Biochemist: The target is a PemK-like, MazF-like toxin from a type II toxin-antitoxin system of Chitinophagaceae, possibly just one domain.

Its sequence: MAVNQRDVYLLPHPYGNNHGEPHPHIVLSVLEANQYENTFIAVMITSSSVTRDDFSFALYDQMFEKPLAKKNCHARMHLMTLSFGEDIDRPKINTMKIAPFKELMRSIGDLIFDYDFLPK

The starting minibinder, 66 residues long: QTIFDIPLSEDPTVEEITAALERLEAIHEAVEEAGLMEKNEEVAVAYNAGMKRRTKLRRAIERAQQ

In silico complex, binder last:
């Protein structure tokens, strides 16, 4: 069963010393894309205050259907993952509301998928 | 349009962009101190849009100085 856009799942942390530890991830990719290989594109949520930078999207309880478990959460927009439906072992834990999700996607497009060269 | 939308001329100078950046940073600080993002979805969305604008202004200064 494919995952829905905006849903939040606990998934293994994708890299480094925390690799494999469960972290919330927000599904970015559309349902149509998610059906093909039981995969999806997601961004990880973290509450670490030392990782906040220009690629941090600030997350607040009012952006979600349920309150966030931790304070000072942000999505690390530049650390997108290819994630696997087979790694989902628990039900979705939340869903991001539409308006804040649109701004998250707009920020990813404008900040991450910008150009190093001047556009014409 | 939000309080984060600091007006700029069509072809702003580095000085104008720098002043806008300082004003924008002060607005973000004030909104954060007021704690409105945890109670108001629209403010939380606008705050992030303002953060994006701040990053774009910093890039504009960097590009103008190359």
């Amino acid at each position: 069963m494919a995952v829905n856009q905006r849903d939040v799942y606990l998934l293994p942390h994708p890299y480094g010393n925390n690799h494999g530890e469960p972290h919330p991830h927000i599904v970015l990719s559309v349902l149509e894309a998610n059906q093909y290989e039981n995969t999806f594109i997601a961004v990880m949520i973290t509450s670490s205050s030392v990782t906040r930078d220009d690629f941090s999207f600030a997350l607040y309880d009012q952006m979600f259907e349920k309150p966030l478990a931790k304070k000072n959460c942000h999505a690390r927009m530049h650390l997108m993952t290819l994630s696997f439906g087979e790694d989902i072992d628990r039900p979705k834990i939340n869903t991001m509301k539409i308006a804040p999700f649109k701004e998250l996607m707009r920020s990813i497009g404008d900040l991450i998928f910008d150009y190093d060269f001047l556009p014409k | 349009q939000t309080i984060f939308d600091i007006p700029l001329s069509e072809d702003p100078t580095v000085e104008e962009i720098t002043a806008a950046l300082e004003r924008l940073e002060a607005i973000h600080e004030a909104v954060e101190e007021a704690g409105l993002m945890e109670k108001n979805e629209e403010v939380a969305v606008a705050y992030n849009a303002g953060m994006k604008r701040r990053t774009k202004l910093r890039r504009a200064i960097e590009r103008a100085q190359q």

What is the site like?

Structural biologist: Largely acidic. The target's Asp54, Glu103, Asp110 and Asp114 accompany hydrophobic surfaces at Phe57, Tyr60 and Leu111, and the binder's second helix lies across them. All structures and binding effects here are computed, and would need confirming by experiment.

Biochemist: Would the binder bind better or worse with histidine in place of its Thr55?

Structural biologist: Neither; predicted binding is similar. Threonine, on the second helix, rests against target Asp54 and Leu111. Histidine keeps Leu111 and hydrogen-bonds to target Asp114 and the Asp110 backbone. But the binder shifts, losing target Tyr60, Lys97 and Pro100, which may cancel the gains. The starting design remains the incumbent.

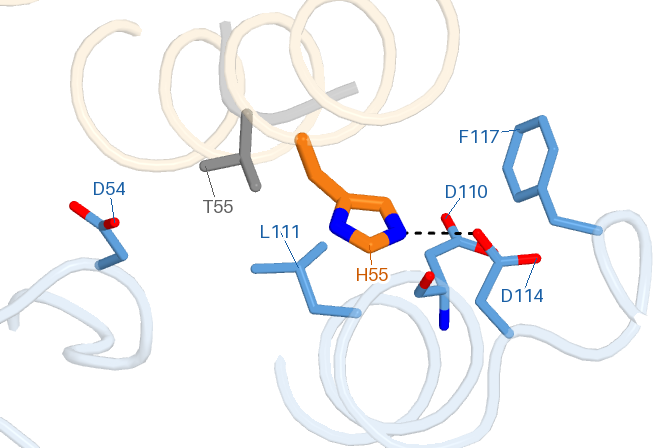
Histidine (orange) in place of Thr55 (gray), with target Asp54, Asp110, Leu111 and Asp114 (blue). Throughout, dashed lines are the polar contacts of just the one model drawn; the discussion ignores those that don't recur across predictions.

Biochemist: Do glutamine in place of Met37, isoleucine in place of Arg54 and asparagine in place of Lys56 tighten or loosen the modelled complex?

Structural biologist: They loosen it, leaving no reliable pose. Binder Arg54 hardly reaches the target, so likelier costs are Met37's packing against target Tyr60 and Lys56's salt bridge to target Asp114.

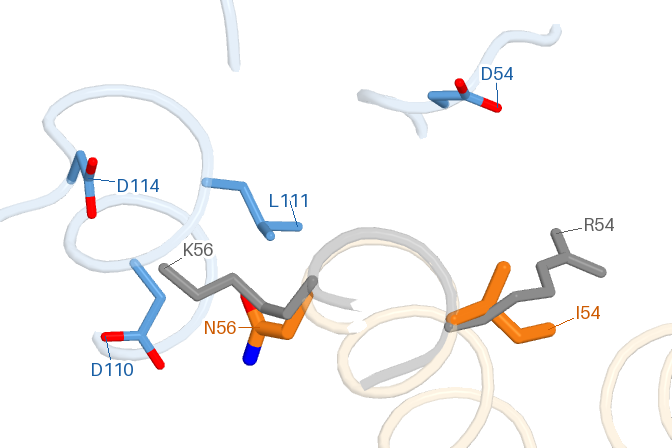
Asparagine in place of Lys56 and isoleucine in place of Arg54, with target Asp54 and Asp114.

Biochemist: Do glutamate in place of Ala44, methionine in place of Val45 and isoleucine in place of Lys56 improve binding?

Structural biologist: No, predicted binding worsens, and the placement is uncertain. Glutamate may suit target Tyr60 and Met63 less than alanine does, and isoleucine cannot pair with target Asp114.

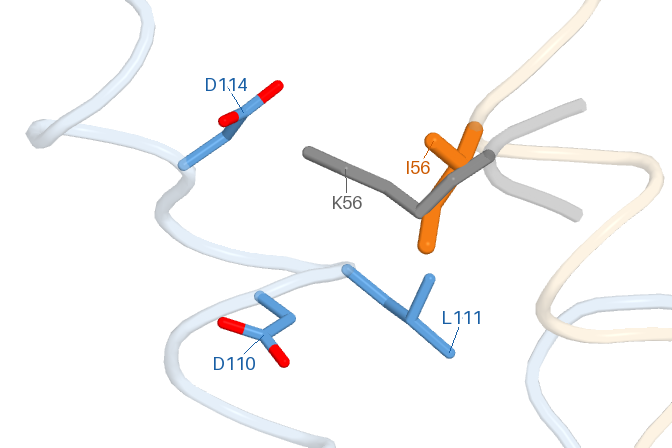
Isoleucine in place of Lys56, with target Asp110, Leu111 and Asp114.

Biochemist: What follows from tyrosine in place of Glu41, glycine in place of Lys52 and serine in place of Lys56?

Structural biologist: Weaker predicted binding, with no dependable structure. The original side chains form salt bridges to target Lys97, Glu103, Asp110 and Asp114. Removing their charges probably hurts, and glycine may destabilize the helix.

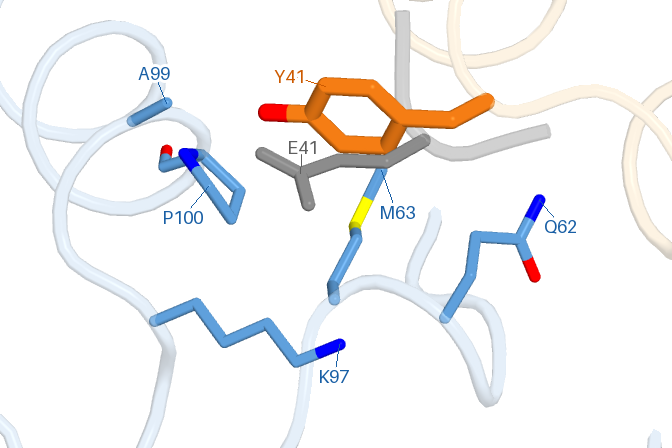
Tyrosine in place of Glu41, with target Lys97 and Pro100.

Biochemist: Would leucine in place of Lys39, isoleucine in place of Val45 and proline in place of Asn48 be preferred over the incumbent?

Structural biologist: No, the incumbent is predicted to bind better. Its Asn48 lies against target Phe57 and hydrogen-bonds to the Ala58 backbone. The variant's pose is unresolved, but proline cannot donate that bond and may kink the helix.

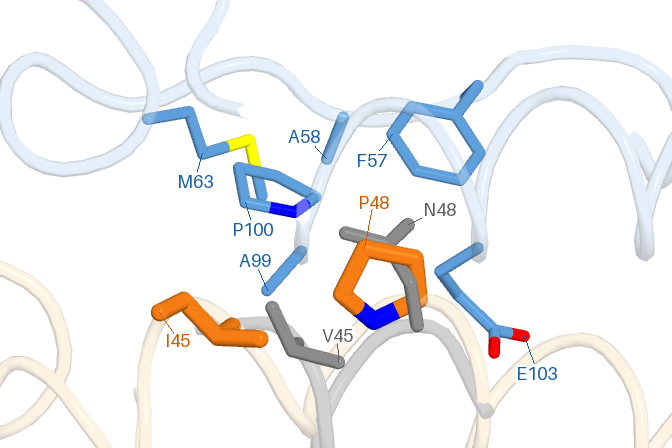
Proline in place of Asn48 and isoleucine in place of Val45, with target Phe57, Ala58 and Pro100.

Biochemist: Which way, if any, would binding move with tryptophan in place of Glu41, leucine in place of Val45 and tyrosine in place of Thr55?

Structural biologist: Downward, in the prediction, without a trustworthy pose. Tryptophan forfeits the salt bridge to target Lys97, and the larger side chains may crowd target Pro100 and Leu111.

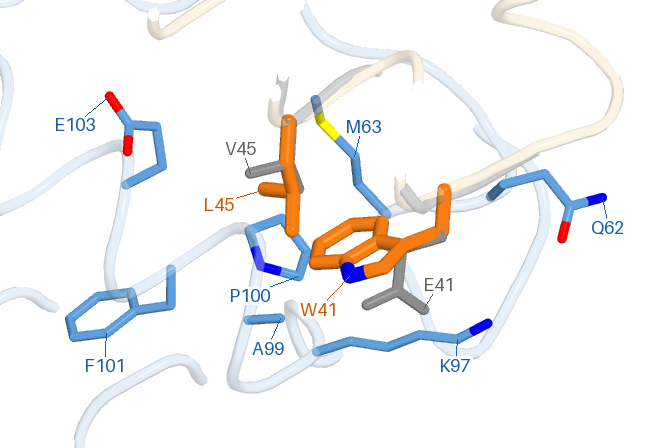
Tryptophan in place of Glu41 and leucine in place of Val45, laid onto the earlier pose, with target Lys97, Pro100 and Glu103.

Biochemist: Would binding be better or worse with alanine in place of Asn40?

Structural biologist: Far better, by prediction. Asparagine only grazes target Gln62, whereas alanine's backbone hydrogen-bonds to it. The binder shifts and its first helix engages: His28 meets target Tyr60 and Gln62, and Glu25 pairs with target Arg52, although the bridge to target Lys97 goes. A small, helix-favoring residue may permit this seating. This becomes the incumbent.

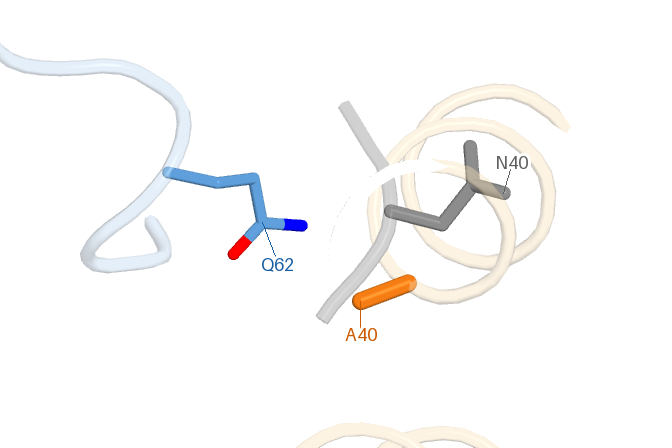
Alanine in place of Asn40, with target Gln62.

Biochemist: Do proline in place of Ile3, isoleucine in place of Val45 and lysine in place of Arg58 tighten or loosen the complex?

Structural biologist: Neither; modelled binding is about the same, so the incumbent stays. Binder positions 3 and 45 make no lasting contact before or after, and lysine preserves arginine's salt bridge to target Asp54.

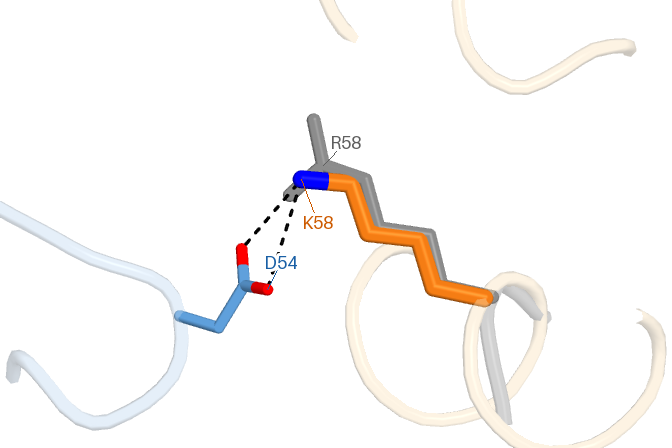
Lysine in place of Arg58, with target Asp54.

Biochemist: Do isoleucine in place of Val45 and arginines in place of Met51 and Lys52 improve binding?

Structural biologist: Yes, predicted binding improves. Ile45 now nestles against target Ala99, Pro100 and Glu103. Arg51 hydrogen-bonds to the backbone of target Asp53 and Ser56, residues methionine only brushes. Binder Arg52 keeps lysine's bridge to target Asp110 and adds Glu103. Arginine's reach and multiple donors plausibly suit this oxygen-rich surface, though the round isolates no replacement. All three carry forward.

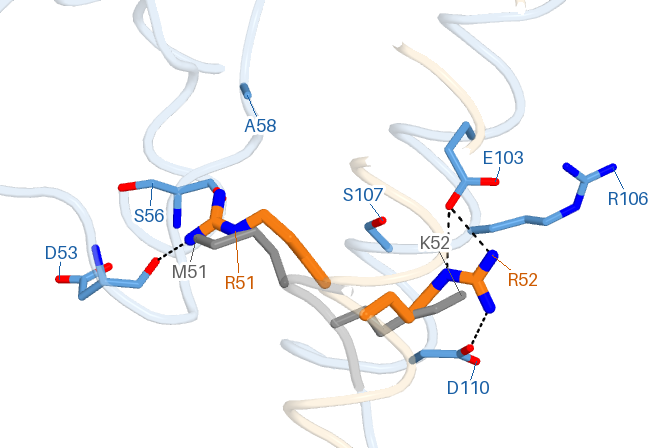
Arginines in place of Lys52 and Met51, with target Asp53, Ser56, Glu103 and Asp110.

Biochemist: What happens with asparagine in place of Glu41, leucine in place of Ile45 and tyrosine in place of Lys56?

Structural biologist: Predicted binding becomes much weaker. Asn41 trades a salt bridge with target Lys97 for contact with Gln62, Leu45 retains only target Glu103, and Tyr56 loses lysine's bridge to target Asp110. Lost charge pairing and thinner packing may both contribute.

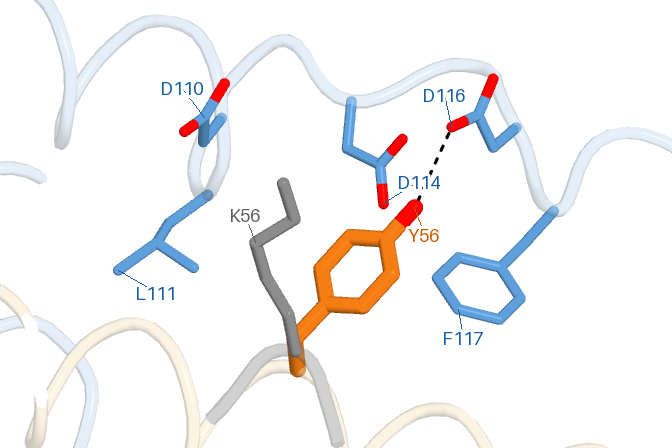
Tyrosine in place of Lys56, with target Asp110, Asp114 and Phe117.

Biochemist: Would arginines in place of Ala49 and Glu62, with lysine in place of Arg58, be preferred?

Structural biologist: Yes, that variant is predicted to bind better and becomes the incumbent. Arg49 forms a salt bridge with target Glu103, which alanine scarcely reaches, and Lys58 keeps target Asp54. Binder position 62 has no stable contact either way, but extra positive charge may suit the acidic site. The contributions are not separable in this round.

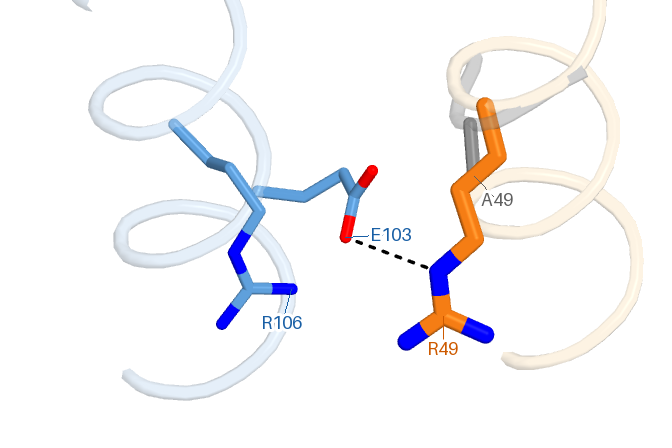
Arginine in place of Ala49, with target Glu103 and Arg106.

Biochemist: In what direction, if any, would isoleucine in place of Ala44 move binding?

Structural biologist: Sharply downward, as computed. Isoleucine keeps alanine's contact with target Tyr60 and adds Met63, yet binder His28 loses target Tyr60 and Gln62. The extra bulk seems to pry the first helix away, so a local gain can cost contacts elsewhere.

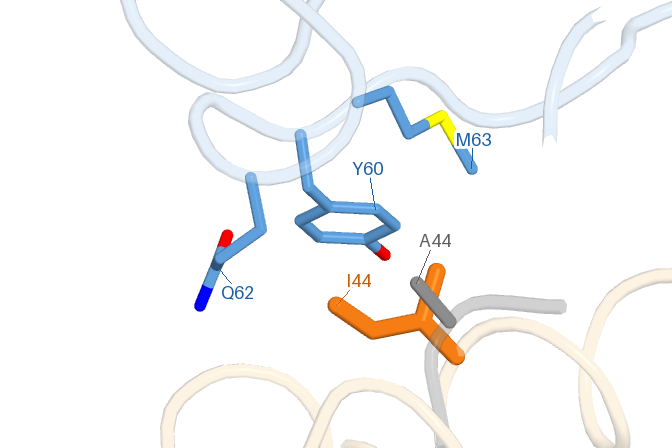
Isoleucine in place of Ala44, with target Tyr60, Gln62 and Met63.

Biochemist: Is binding better or worse with isoleucine in place of Asn48, asparagine in place of Arg51 and arginine in place of Thr55?

Structural biologist: Far worse, the prediction says, and no clear pose emerges. The incumbent's residues hydrogen-bond to the target backbone at Ala58, Asp53, Ser56 and Asp54. Such bonds need particular lengths and donors, which these replacements probably upset.

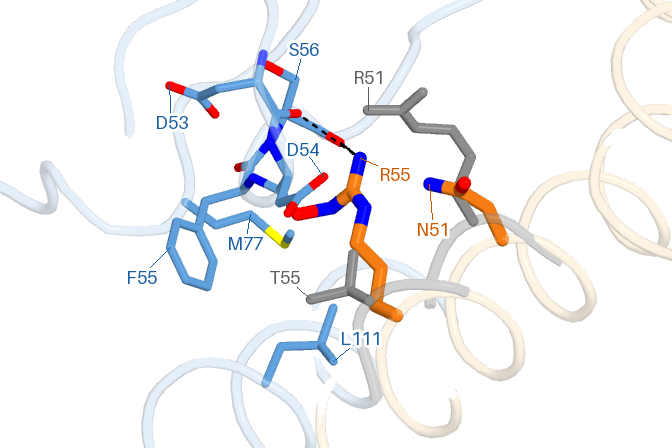
Arginine in place of Thr55 and asparagine in place of Arg51, with target Asp53, Asp54 and Ser56.

Biochemist: Do methionines in place of His28 and Arg59, with proline in place of Ala44, tighten or loosen the complex?

Structural biologist: They greatly loosen the modelled complex. Met28 lets go of target Tyr60 and Gln62. Met59 touches target Phe55 but surrenders arginine's bridge to Asp114 and backbone bonds to Asp110 and Leu111. Pro44 still meets target Tyr60, though it may strain the helix.

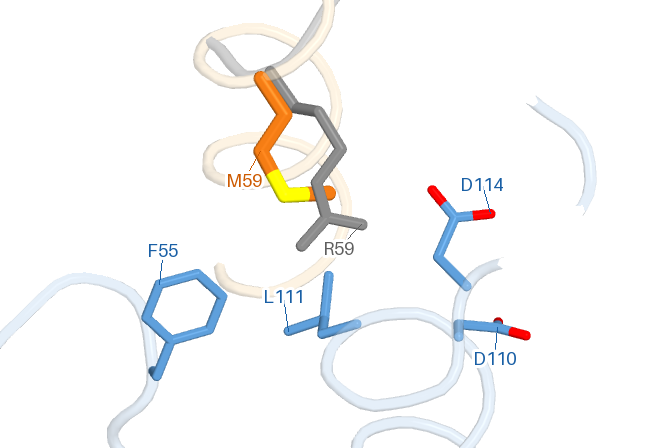
Methionine in place of Arg59, with target Phe55, Asp110, Leu111 and Asp114.

Biochemist: Do phenylalanine in place of His28, histidine in place of Met37 and serine in place of Ala40 improve binding?

Structural biologist: No, predicted binding is far worse. All three incumbent residues contact target Gln62. Phe28 disengages, His37 moves to target Tyr60, and Ser40 only skims Gln62, suggesting that the grip around this glutamine matters.

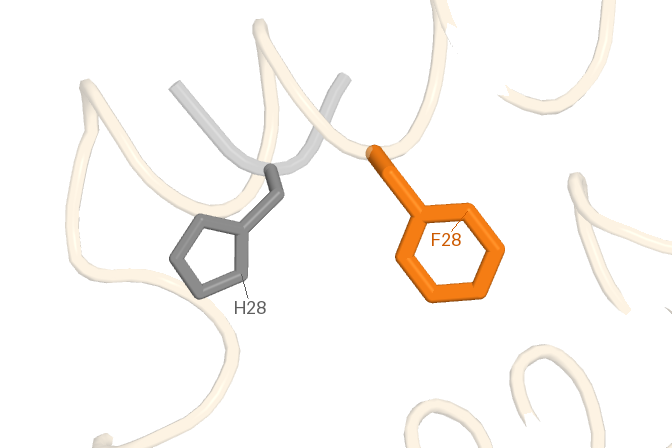
Phenylalanine in place of His28, the old binder laid onto the new pose, with no target residue near enough to draw.

Biochemist: What comes of methionine in place of His28, valine in place of Ile45 and histidine in place of Asn48?

Structural biologist: Much weaker computed binding. His48 preserves asparagine's contacts, but Met28 keeps target Tyr60 without the Gln62 hydrogen bond, and the shorter Val45 loses target Ala99 and Pro100. Binder Glu41 also releases target Lys97. These losses may add up.

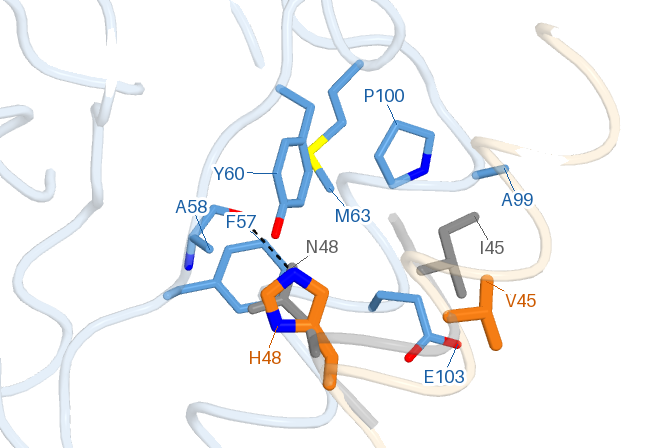
Histidine in place of Asn48 and valine in place of Ile45, with target Phe57, Ala58, Pro100 and Glu103.

Biochemist: Would aspartate in place of Glu41, valine in place of Asn48 and leucine in place of binder Arg52 be preferred?

Structural biologist: No, the incumbent is expected to bind far better. The shorter Asp41 misses target Lys97, Val48 loses the bond to target Ala58, and Leu52 cannot bridge target Glu103 and Asp110. All three still touch the target, so packing apparently cannot replace those polar links.

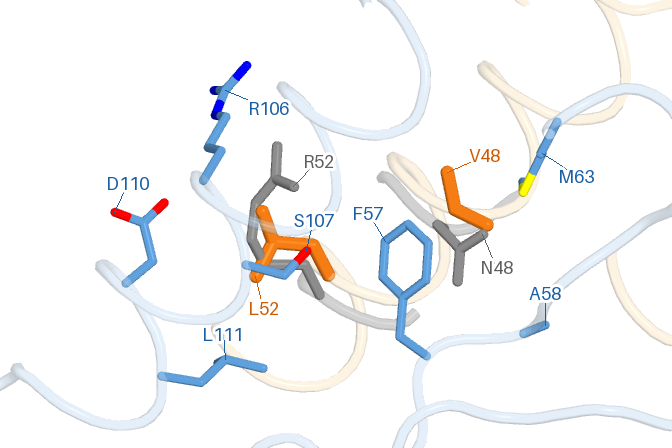
Leucine in place of Arg52 and valine in place of Asn48, with target Phe57, Ala58 and Asp110.

Biochemist: Which way, if any, would tyrosine in place of Arg49 move binding?

Structural biologist: Predicted binding stays about level, and the incumbent stands. The bridge to target Glu103 disappears while binder Lys56 gains one to target Asp114, so Arg49's bridge seems either dispensable or compensated.

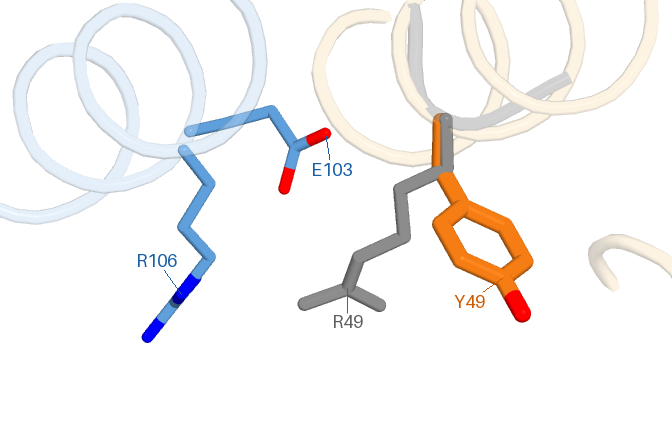
Tyrosine in place of Arg49, with target Glu103 and Arg106.

Biochemist: Which design is best overall?

Structural biologist: The incumbent, carrying Ala40, Ile45, Arg49, Arg51, Arg52, Lys58 and Arg62, is predicted to bind far better than the start.

Its sequence: QTIFDIPLSEDPTVEEITAALERLEAIHEAVEEAGLMEKAEEVAIAYNRGRRRRTKLKRAIRRAQQ

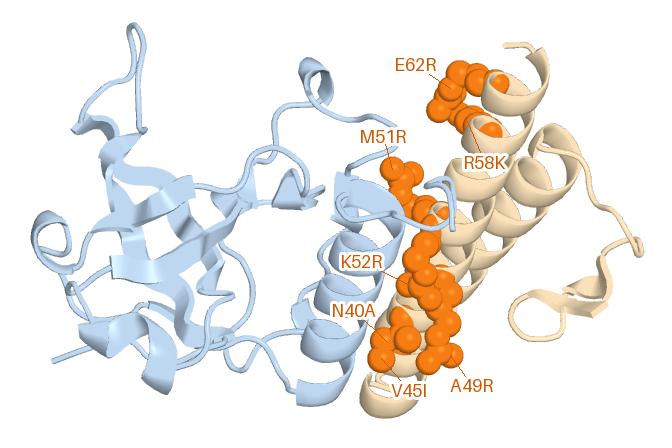
The final complex, target pale blue and binder pale orange, with side chains that differ from the start as orange spheres.

Biochemist: What does this target want from a binder?

Structural biologist: The predictions favor a positively charged helix, with binder Arg52, Lys56, Lys58, Arg59 and Arg63 meeting target Glu103, Asp110, Asp54 and Asp114, while binder Glu41 answers target Lys97. They favor hydrogen-bonding side chains at binder positions 48, 51 and 55 for the target backbone, and isoleucine at 45 against target Pro100. Alanines at binder positions 40 and 44 appear to let His28 reach target Tyr60 and Gln62. Binder positions 49 and 58 tolerate some change.

They disfavor bulk at 44, proline or glycine within the contact helix, and trading the main polar links for hydrophobic packing. The evidence is most direct for the two alanines, since most other replacements come in groups.